# Nanobody substitutions against a Microviridae DNA binding protein

Target, a DNA binding protein from unclassified Microviridae: MRTNIFSVYDSKALCYGVPFFMATVGAAVRAFQDVANDVNSVINRHPMDFVLYKIGEFDDEKGIVESLQPFISLGHGGDFVKPVSGVLKMTEGVK

Starting nanobody, numbered sequentially: DVQLQESGGGLVQAGGSLRLSCAASGSISSFDYGGWWRQAPGKEREFVARIILGKNIRLADSVKGRFTISIDSAENTLALQMNRLKPEDTAVYYCFADTSRSYWGQGTQVTVSS

Predicted starting complex, target first:
Amino acid sequence: MRTNIFSVYDSKALCYGVPFFMATVGAAVRAFQDVANDVNSVINRHPMDFVLYKIGEFDDEKGIVESLQPFISLGHGGDFVKPVSGVLKMTEGVK
Amino acid sequence: DVQLQESGGGLVQAGGSLRLSCAASGSISSFDYGGWWRQAPGKEREFVARIILGKNIRLADSVKGRFTISIDSAENTLALQMNRLKPEDTAVYYCFADTSRSYWGQGTQVTVSS
């Protein structure tokens, strides 16, 4: 089975979180949305500081991890938090 | 192997419009991520627009208000409507799609003459 590799970038800590695997981009985005809307999460408290990236793919036939270049931004936490107003703004970037 | 097929590029006068289309085939059942990048001669490939899960849209600042991105789920196509084109929009435009695996299209040339 082919799997996709994701990480949440913390723009204040300047680091990528522990990578995780999902079958699809949609699964990763929905999981990120759920965390961004969890009032107990750091992403909910600081939604503009965290960016979901797809960083690679795992090919289970060859046993190879393939890194994307560039990483694909799937949005900031602020893209997915239910807005109370229009105060959250996101800038789409390619790294 | 799955392919993305771009169409709709060409030569257009400044102020004109073009509609780019990207047809997905094979195992791409949807565009969880659908996006467009462009590359002008001597420049790095740059982001233009993307749509996530059919509704979360982001456009580059340079194209906001002029370009629109959309998905036709029935035809499994990604579209970029480009209005009020400028010579600075001249580039090769690349479709990018990702659901289970990432794919790049081969690119389509857009040339805007003044």

All structures and binding effects here are computed rather than measured, and may be mistaken.

1. Entry for the Tyr33Val + Ile52Trp mutant. Predicted verdict: severely impaired binder. In the starting design, Tyr33 (CDR1) lies against target Ile72 and Leu74, and Ile52 (CDR2) against target Val29 and Leu74. The mutant has no reliable pose. Valine may be too short to reach this hydrophobic patch, or tryptophan too bulky to fit it. The starting design remains the incumbent.

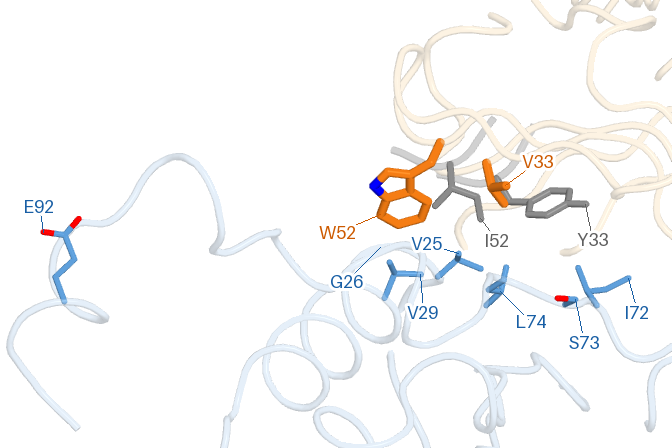
Tyr33Val + Ile52Trp near target Val29, Ile72 and Leu74, with old side chains gray, new ones orange and target residues blue. Only one of the repeated predictions is pictured each time, with dashes for its possible hydrogen bonds; some don't hold up in repeat predictions, and the text doesn't count them.

2. Relative to the incumbent, Asp32Ser + Leu53Gly is predicted to bind far worse. Asp32 (CDR1) touches target Val25 and Gly26 and hydrogen bonds to the Gly26 backbone, while Leu53 (CDR2) covers target Val29. The mutant cannot be placed with confidence. Both side chains shrink, which plausibly weakens their hold on this target helix.

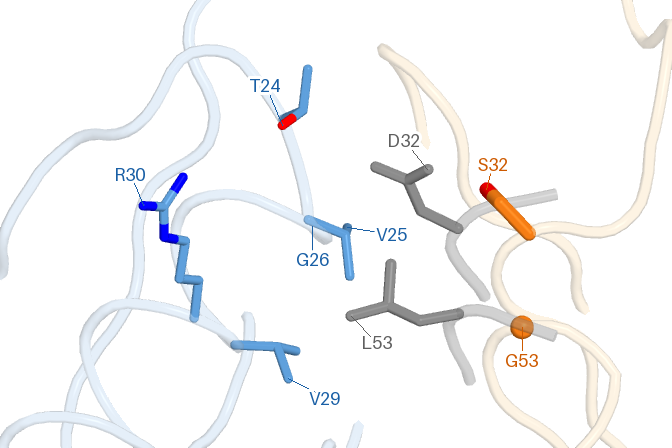
Asp32Ser + Leu53Gly beside target Val25, Gly26 and Val29.

3. Annotation for Thr99Asn + Ser100Gly: strongly affinity-reducing, as predicted. In CDR3, Thr99 rests on target Thr24 and forms a backbone-to-backbone hydrogen bond with target Val25, and the Ser100 backbone bonds to target Asn4. No dependable pose emerges. Backbone bonds depend on loop shape, which a flexible glycine could unsettle, though the asparagine may matter too.

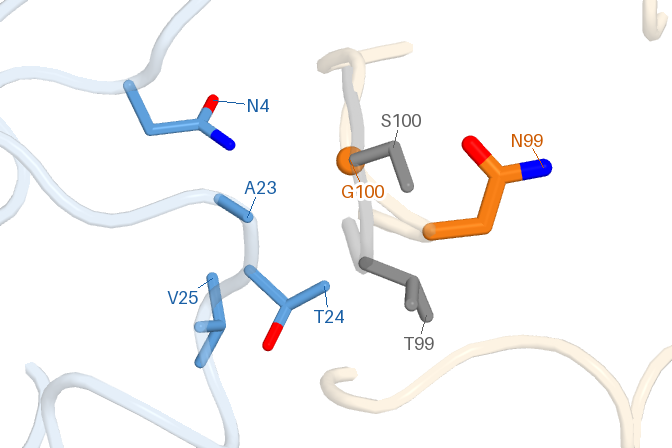
Thr99Asn + Ser100Gly beside target Asn4, Thr24 and Val25.

4. Asp98Phe in the binder is expected to produce much looser binding than the incumbent. Asp98 (CDR3) touches target Val25 and forms a salt bridge with target Lys54, although it also sits near the like charge of target Glu57. With phenylalanine, the pose is uncertain. Losing the bridge and inserting a large ring probably cost more than relieving the repulsion gains.

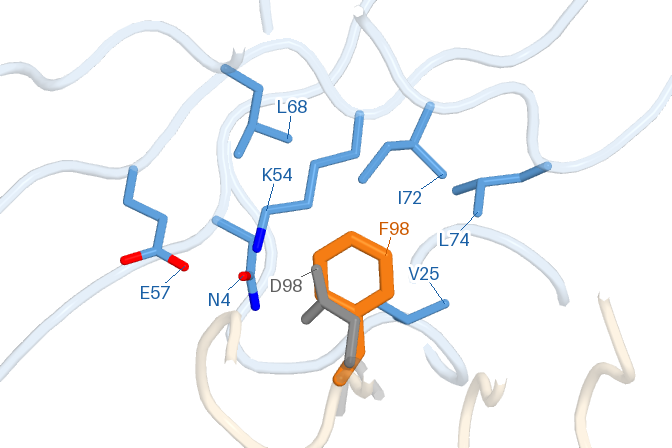
Asp98Phe among target Val25, Lys54 and Glu57.

5. Entry for the Tyr33Trp + Thr99Asn mutant. Predicted verdict: greatly impaired binder. The substitutions replace the tyrosine on target Ile72 and Leu74 and the threonine on target Thr24, leaving no convincing pose. Tryptophan keeps an aromatic ring but may not fit the same space. Thr99Asn again has a partner, so its own effect is unresolved.

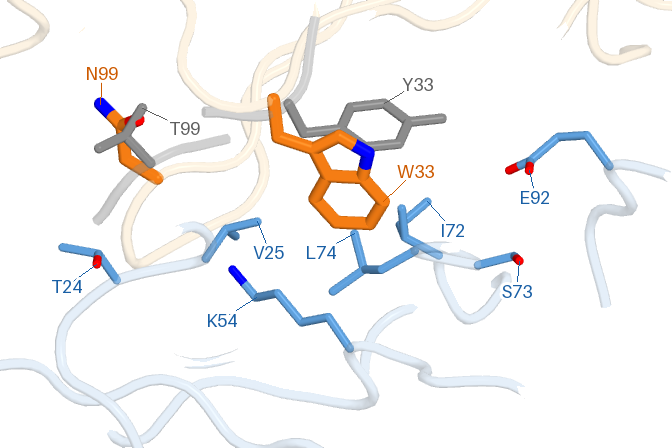
Tyr33Trp + Thr99Asn laid onto the earlier design's pose, near target Thr24, Ile72 and Leu74.

6. Relative to the incumbent, Tyr33Asn + Asp98Phe is modelled as binding far worse, again without a settled pose. A small polar residue replaces the ring facing target Ile72 and Leu74, and the charge paired with target Lys54 disappears. Asp98Phe is already very damaging alone, so this mutant says little about asparagine at binder position 33.

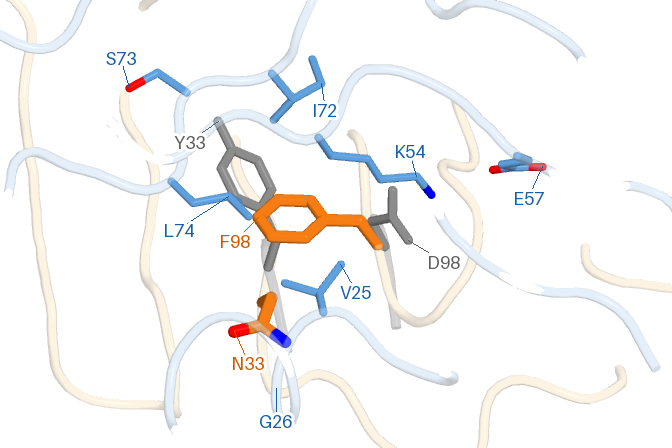
Tyr33Asn + Asp98Phe laid onto the earlier design's pose, near target Lys54, Ile72 and Leu74.

7. Annotation for Thr99Arg: predicted to be affinity-enhancing. Like threonine, the CDR3 arginine leans on target Thr24 and keeps the backbone hydrogen bond with target Val25. Its long aliphatic stem may cover Thr24 better, but the contacts are unchanged and do not explain the gain. This mutant becomes the incumbent.

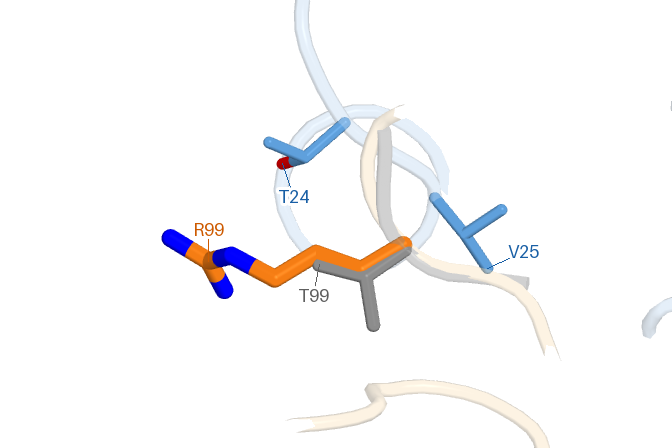
Thr99Arg beside target Thr24 and Val25.

8. Compared with the incumbent, Asp32Asn + Ser102Asp produces far looser predicted binding. Asp32 hydrogen bonds to the backbone of target Gly26, and Ser102 (CDR3) bonds to target Glu57 through both backbone and side chain. The mutant finds no reliable placement. Aspartate at binder position 102 would probably repel Glu57, and neutralizing Asp32 could weaken the bond to Gly26.

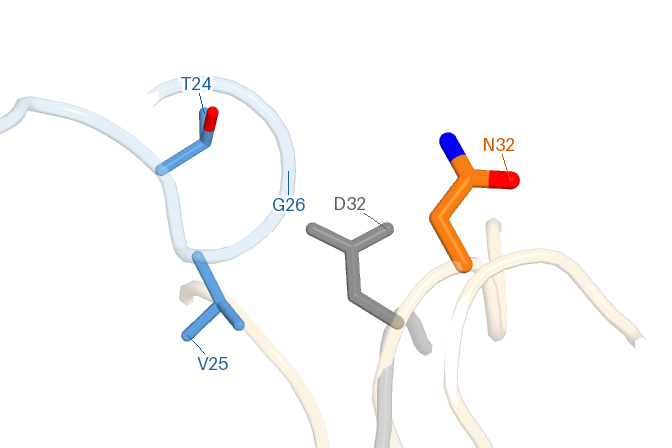
Asp32Asn beside target Thr24, Val25 and Gly26.

9. Entry for the Arg50Trp + Arg99Leu mutant. Computed verdict: heavily impaired binder. Arg50 (CDR2) forms a salt bridge with target Asp79 in the starting design, but in the incumbent it only grazes that residue and target Ser73, Leu74 and Gly75. Arg99 holds the contacts with target Thr24 and Val25. The mutant's pose is unresolved; crowding by tryptophan or loss of either arginine could be responsible.

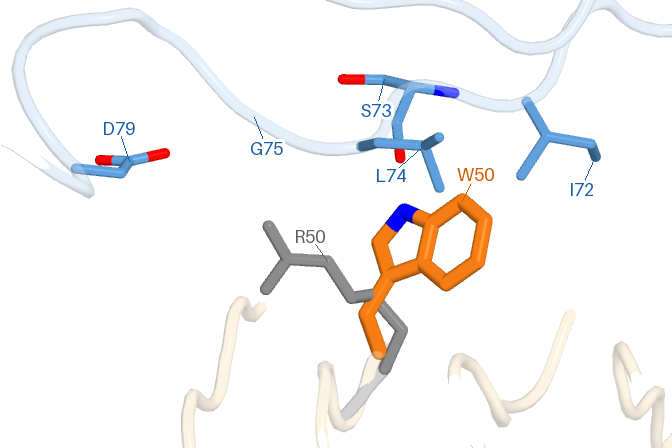
Arg50Trp laid onto the earlier design's pose, near target Ser73, Leu74, Gly75 and Asp79.

10. Relative to the incumbent, Leu53Ile + Phe96Ile is predicted to bind about the same. Ile96 (CDR3) meets target Ile72 as phenylalanine does, but Ile53 loses steady contact with target Val29. Binder Lys55 now touches Val29 and hydrogen bonds to target Gln33, binder Arg50 bonds to the backbone of target Leu74, and binder Ser102 loses its side-chain bond to target Glu57. Gains and losses appear to cancel, and the incumbent stays.

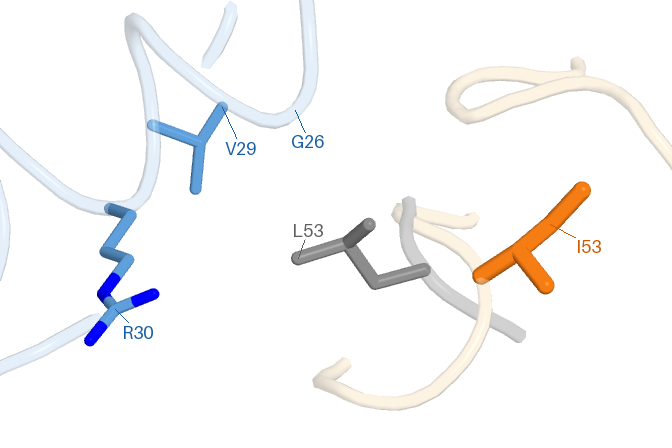
Leu53Ile beside target Gly26, Val29 and Arg30.

11. Annotation for Tyr33Thr + Ile52Leu: affinity-reducing in the prediction. Thr33 only brushes target Val25 and Leu74, giving up the tyrosine's contact with target Ile72. Leu52 keeps target Val29 and Leu74 and also reaches target Phe80, while binder Ser102 gains a hydrogen bond to target Lys54. The missing ring looks the likelier cost, although neither substitution is tested alone.

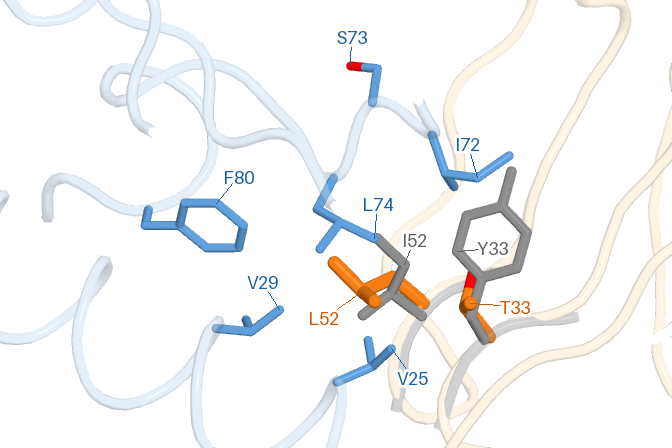
Tyr33Thr + Ile52Leu among target Val29, Ile72, Leu74 and Phe80.

12. Ser100Pro + Ser102Asp in the binder is computed to produce much looser binding than the incumbent. The two serines hydrogen bond to target Asn4 and Glu57, respectively, and the mutant has no trustworthy pose. Proline lacks a backbone NH and constrains the loop, while aspartate again brings negative charge toward Glu57. Either could disrupt CDR3.

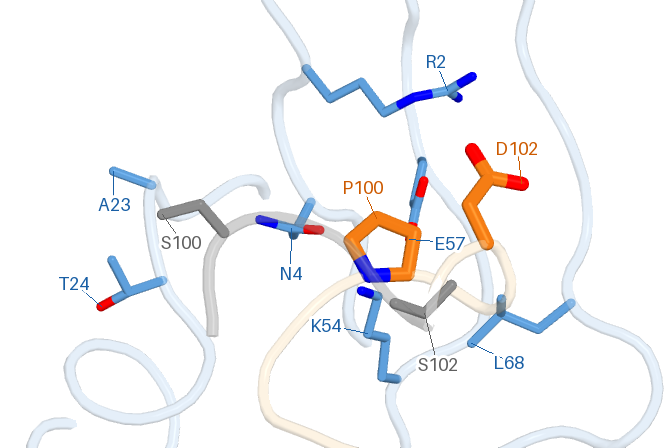
Ser100Pro + Ser102Asp laid onto the earlier design's pose, near target Asn4, Lys54 and Glu57.

13. Entry for the Asn56Arg + Arg58Lys mutant. Predicted verdict: improved binder. In the incumbent's CDR2, Asn56 only skims target Asp79 and Phe80. Arg56 lies against Phe80 and hydrogen bonds to target Gln33 and the Asp79 backbone. Lys58 gives up the arginine's salt bridge with Asp79 and just touches target His76. The longer reach of Arg56 plausibly outweighs that loss. Both substitutions enter the incumbent.

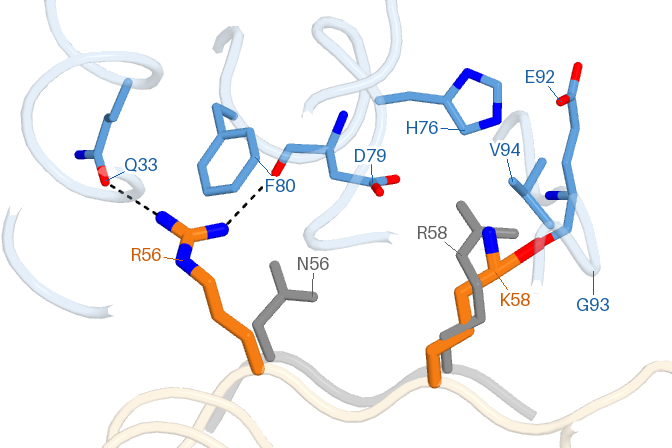
Asn56Arg + Arg58Lys near target Gln33, His76, Asp79 and Phe80.

14. Relative to the incumbent, Ile52Leu + Ser102Ala is expected to bind better. Ile52 at this stage touches only target Leu74, whereas Leu52 spans target Val29 and Leu74. Ala102 loses the side-chain hydrogen bond to target Glu57 but keeps the backbone one, and binder Lys58 gains a salt bridge with target Asp79. The result suggests that the serine hydroxyl is dispensable and that leucine fits well when Tyr33 is present. Both substitutions are carried forward.

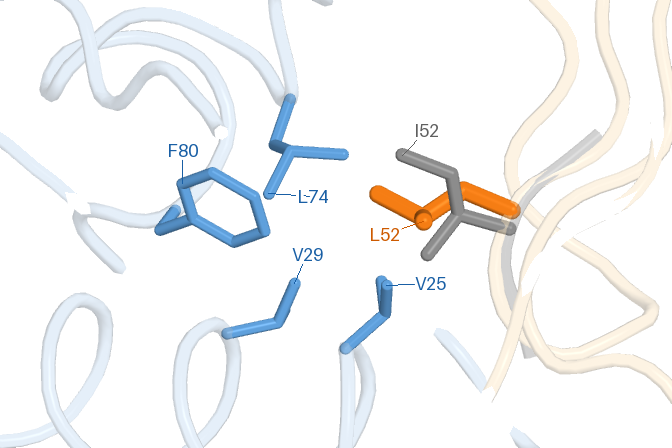
Ile52Leu among target Val25, Val29, Leu74 and Phe80.

15. Annotation for Arg99Ser + Arg101Leu: predicted to be sharply affinity-reducing. Ser99 keeps the backbone bond with target Val25 but loses contact with target Thr24. Leu101 (CDR3) still touches target Arg2 and removes the like-charge pairing there. Losing Thr24 may outweigh that relief, though these modest contact changes do not fully account for so large a drop.

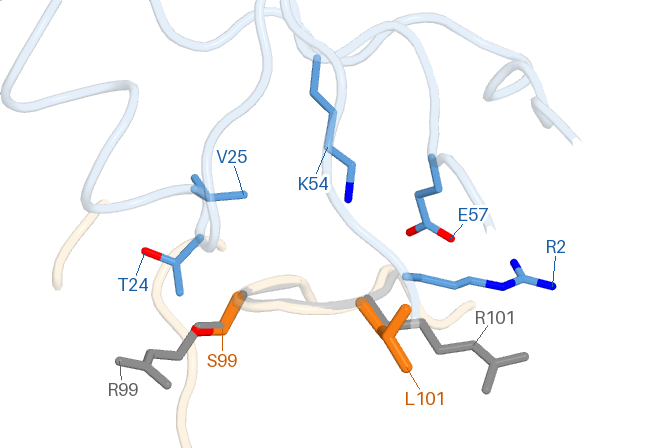
Arg99Ser + Arg101Leu near target Arg2, Thr24 and Val25.

16. Ser29Asp in the binder produces roughly equivalent predicted binding to the incumbent. Neither serine nor aspartate at this CDR1 position makes steady contact with the target, which probably explains the tolerance. The hydrogen bond from binder Arg56 to target Gln33 disappears without evident cost. The substitution is not kept.

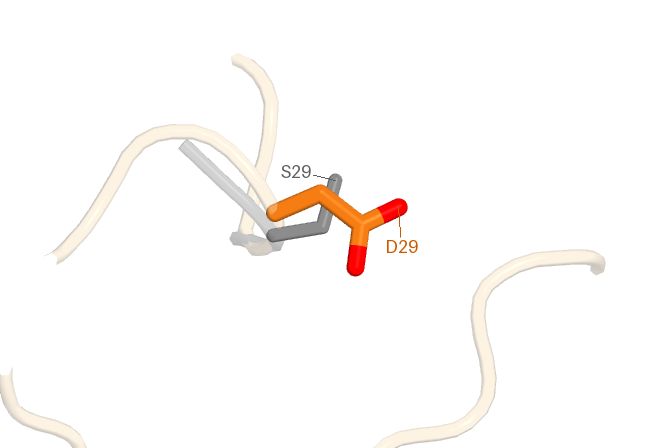
Ser29Asp, with no target residue close enough to be drawn.

17. Entry for the Leu52Tyr mutant. Predicted verdict: severely impaired binder. Tyr52 still touches target Val29 but loses target Leu74. Its neighbours also let go: binder Leu53 leaves Val29, and binder Arg56 loses its hydrogen bonds to target Gln33 and Asp79. The ring appears too large for the site and may displace CDR2, consistent with the earlier mutant carrying Trp52. The incumbent is unchanged.

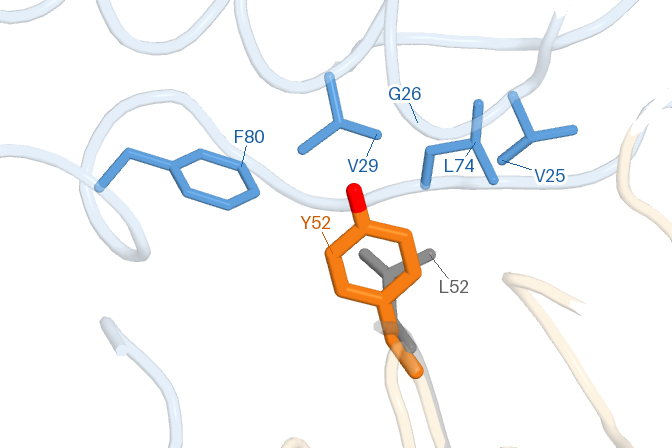
Leu52Tyr among target Val29, Leu74 and Phe80.

The best design overall is mutant 14, which carries Ile52Leu + Asn56Arg + Arg58Lys + Thr99Arg + Ser102Ala. It has a confidently modelled interface and is predicted to bind far better than the starting nanobody.

Final sequence: DVQLQESGGGLVQAGGSLRLSCAASGSISSFDYGGWWRQAPGKEREFVARILLGKRIKLADSVKGRFTISIDSAENTLALQMNRLKPEDTAVYYCFADRSRAYWGQGTQVTVSS

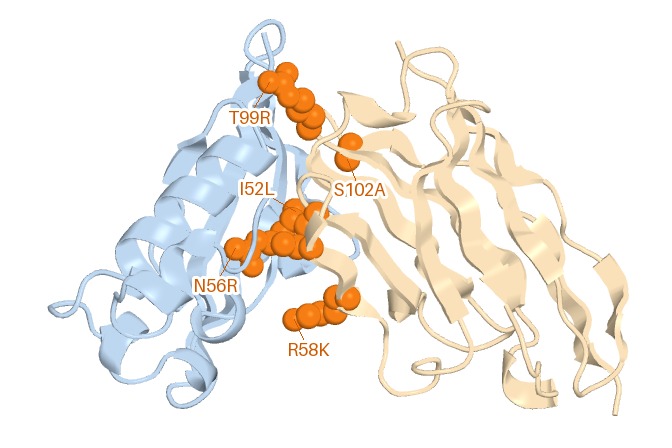
The whole final complex, with the target pale blue, the binder pale orange and side chains that differ from the start as orange spheres.

The predictions favor close hydrophobic cover of target Val29, Ile72 and Leu74. On the binder, that means tyrosine at 33, a branched aliphatic residue such as leucine at 52, and nonpolar residues at 53 and 96, with framework Trp37 and Trp104 meeting target Pro70. Every mutant that replaces Tyr33 fares worse, although each carries a second substitution.

Around this patch, the predictions favor polar contacts from binder Asp32 to the backbone of target Gly26, from Asp98 to target Lys54, and from a basic residue at 58 to target Asp79. Arginine suits binder position 56, where it reaches target Gln33, Asp79 and Phe80, and position 99, beside target Thr24. CDR3 also needs a shape that preserves its backbone bonds to target Asn4, Val25 and Glu57, and alanine suffices at 102.

The clearest things to avoid are aromatic rings at binder positions 52 and 98. On the weaker evidence of paired substitutions, the predictions also disfavor glycine or proline at 100, aspartate at 102, and giving up Arg99 or Arg101.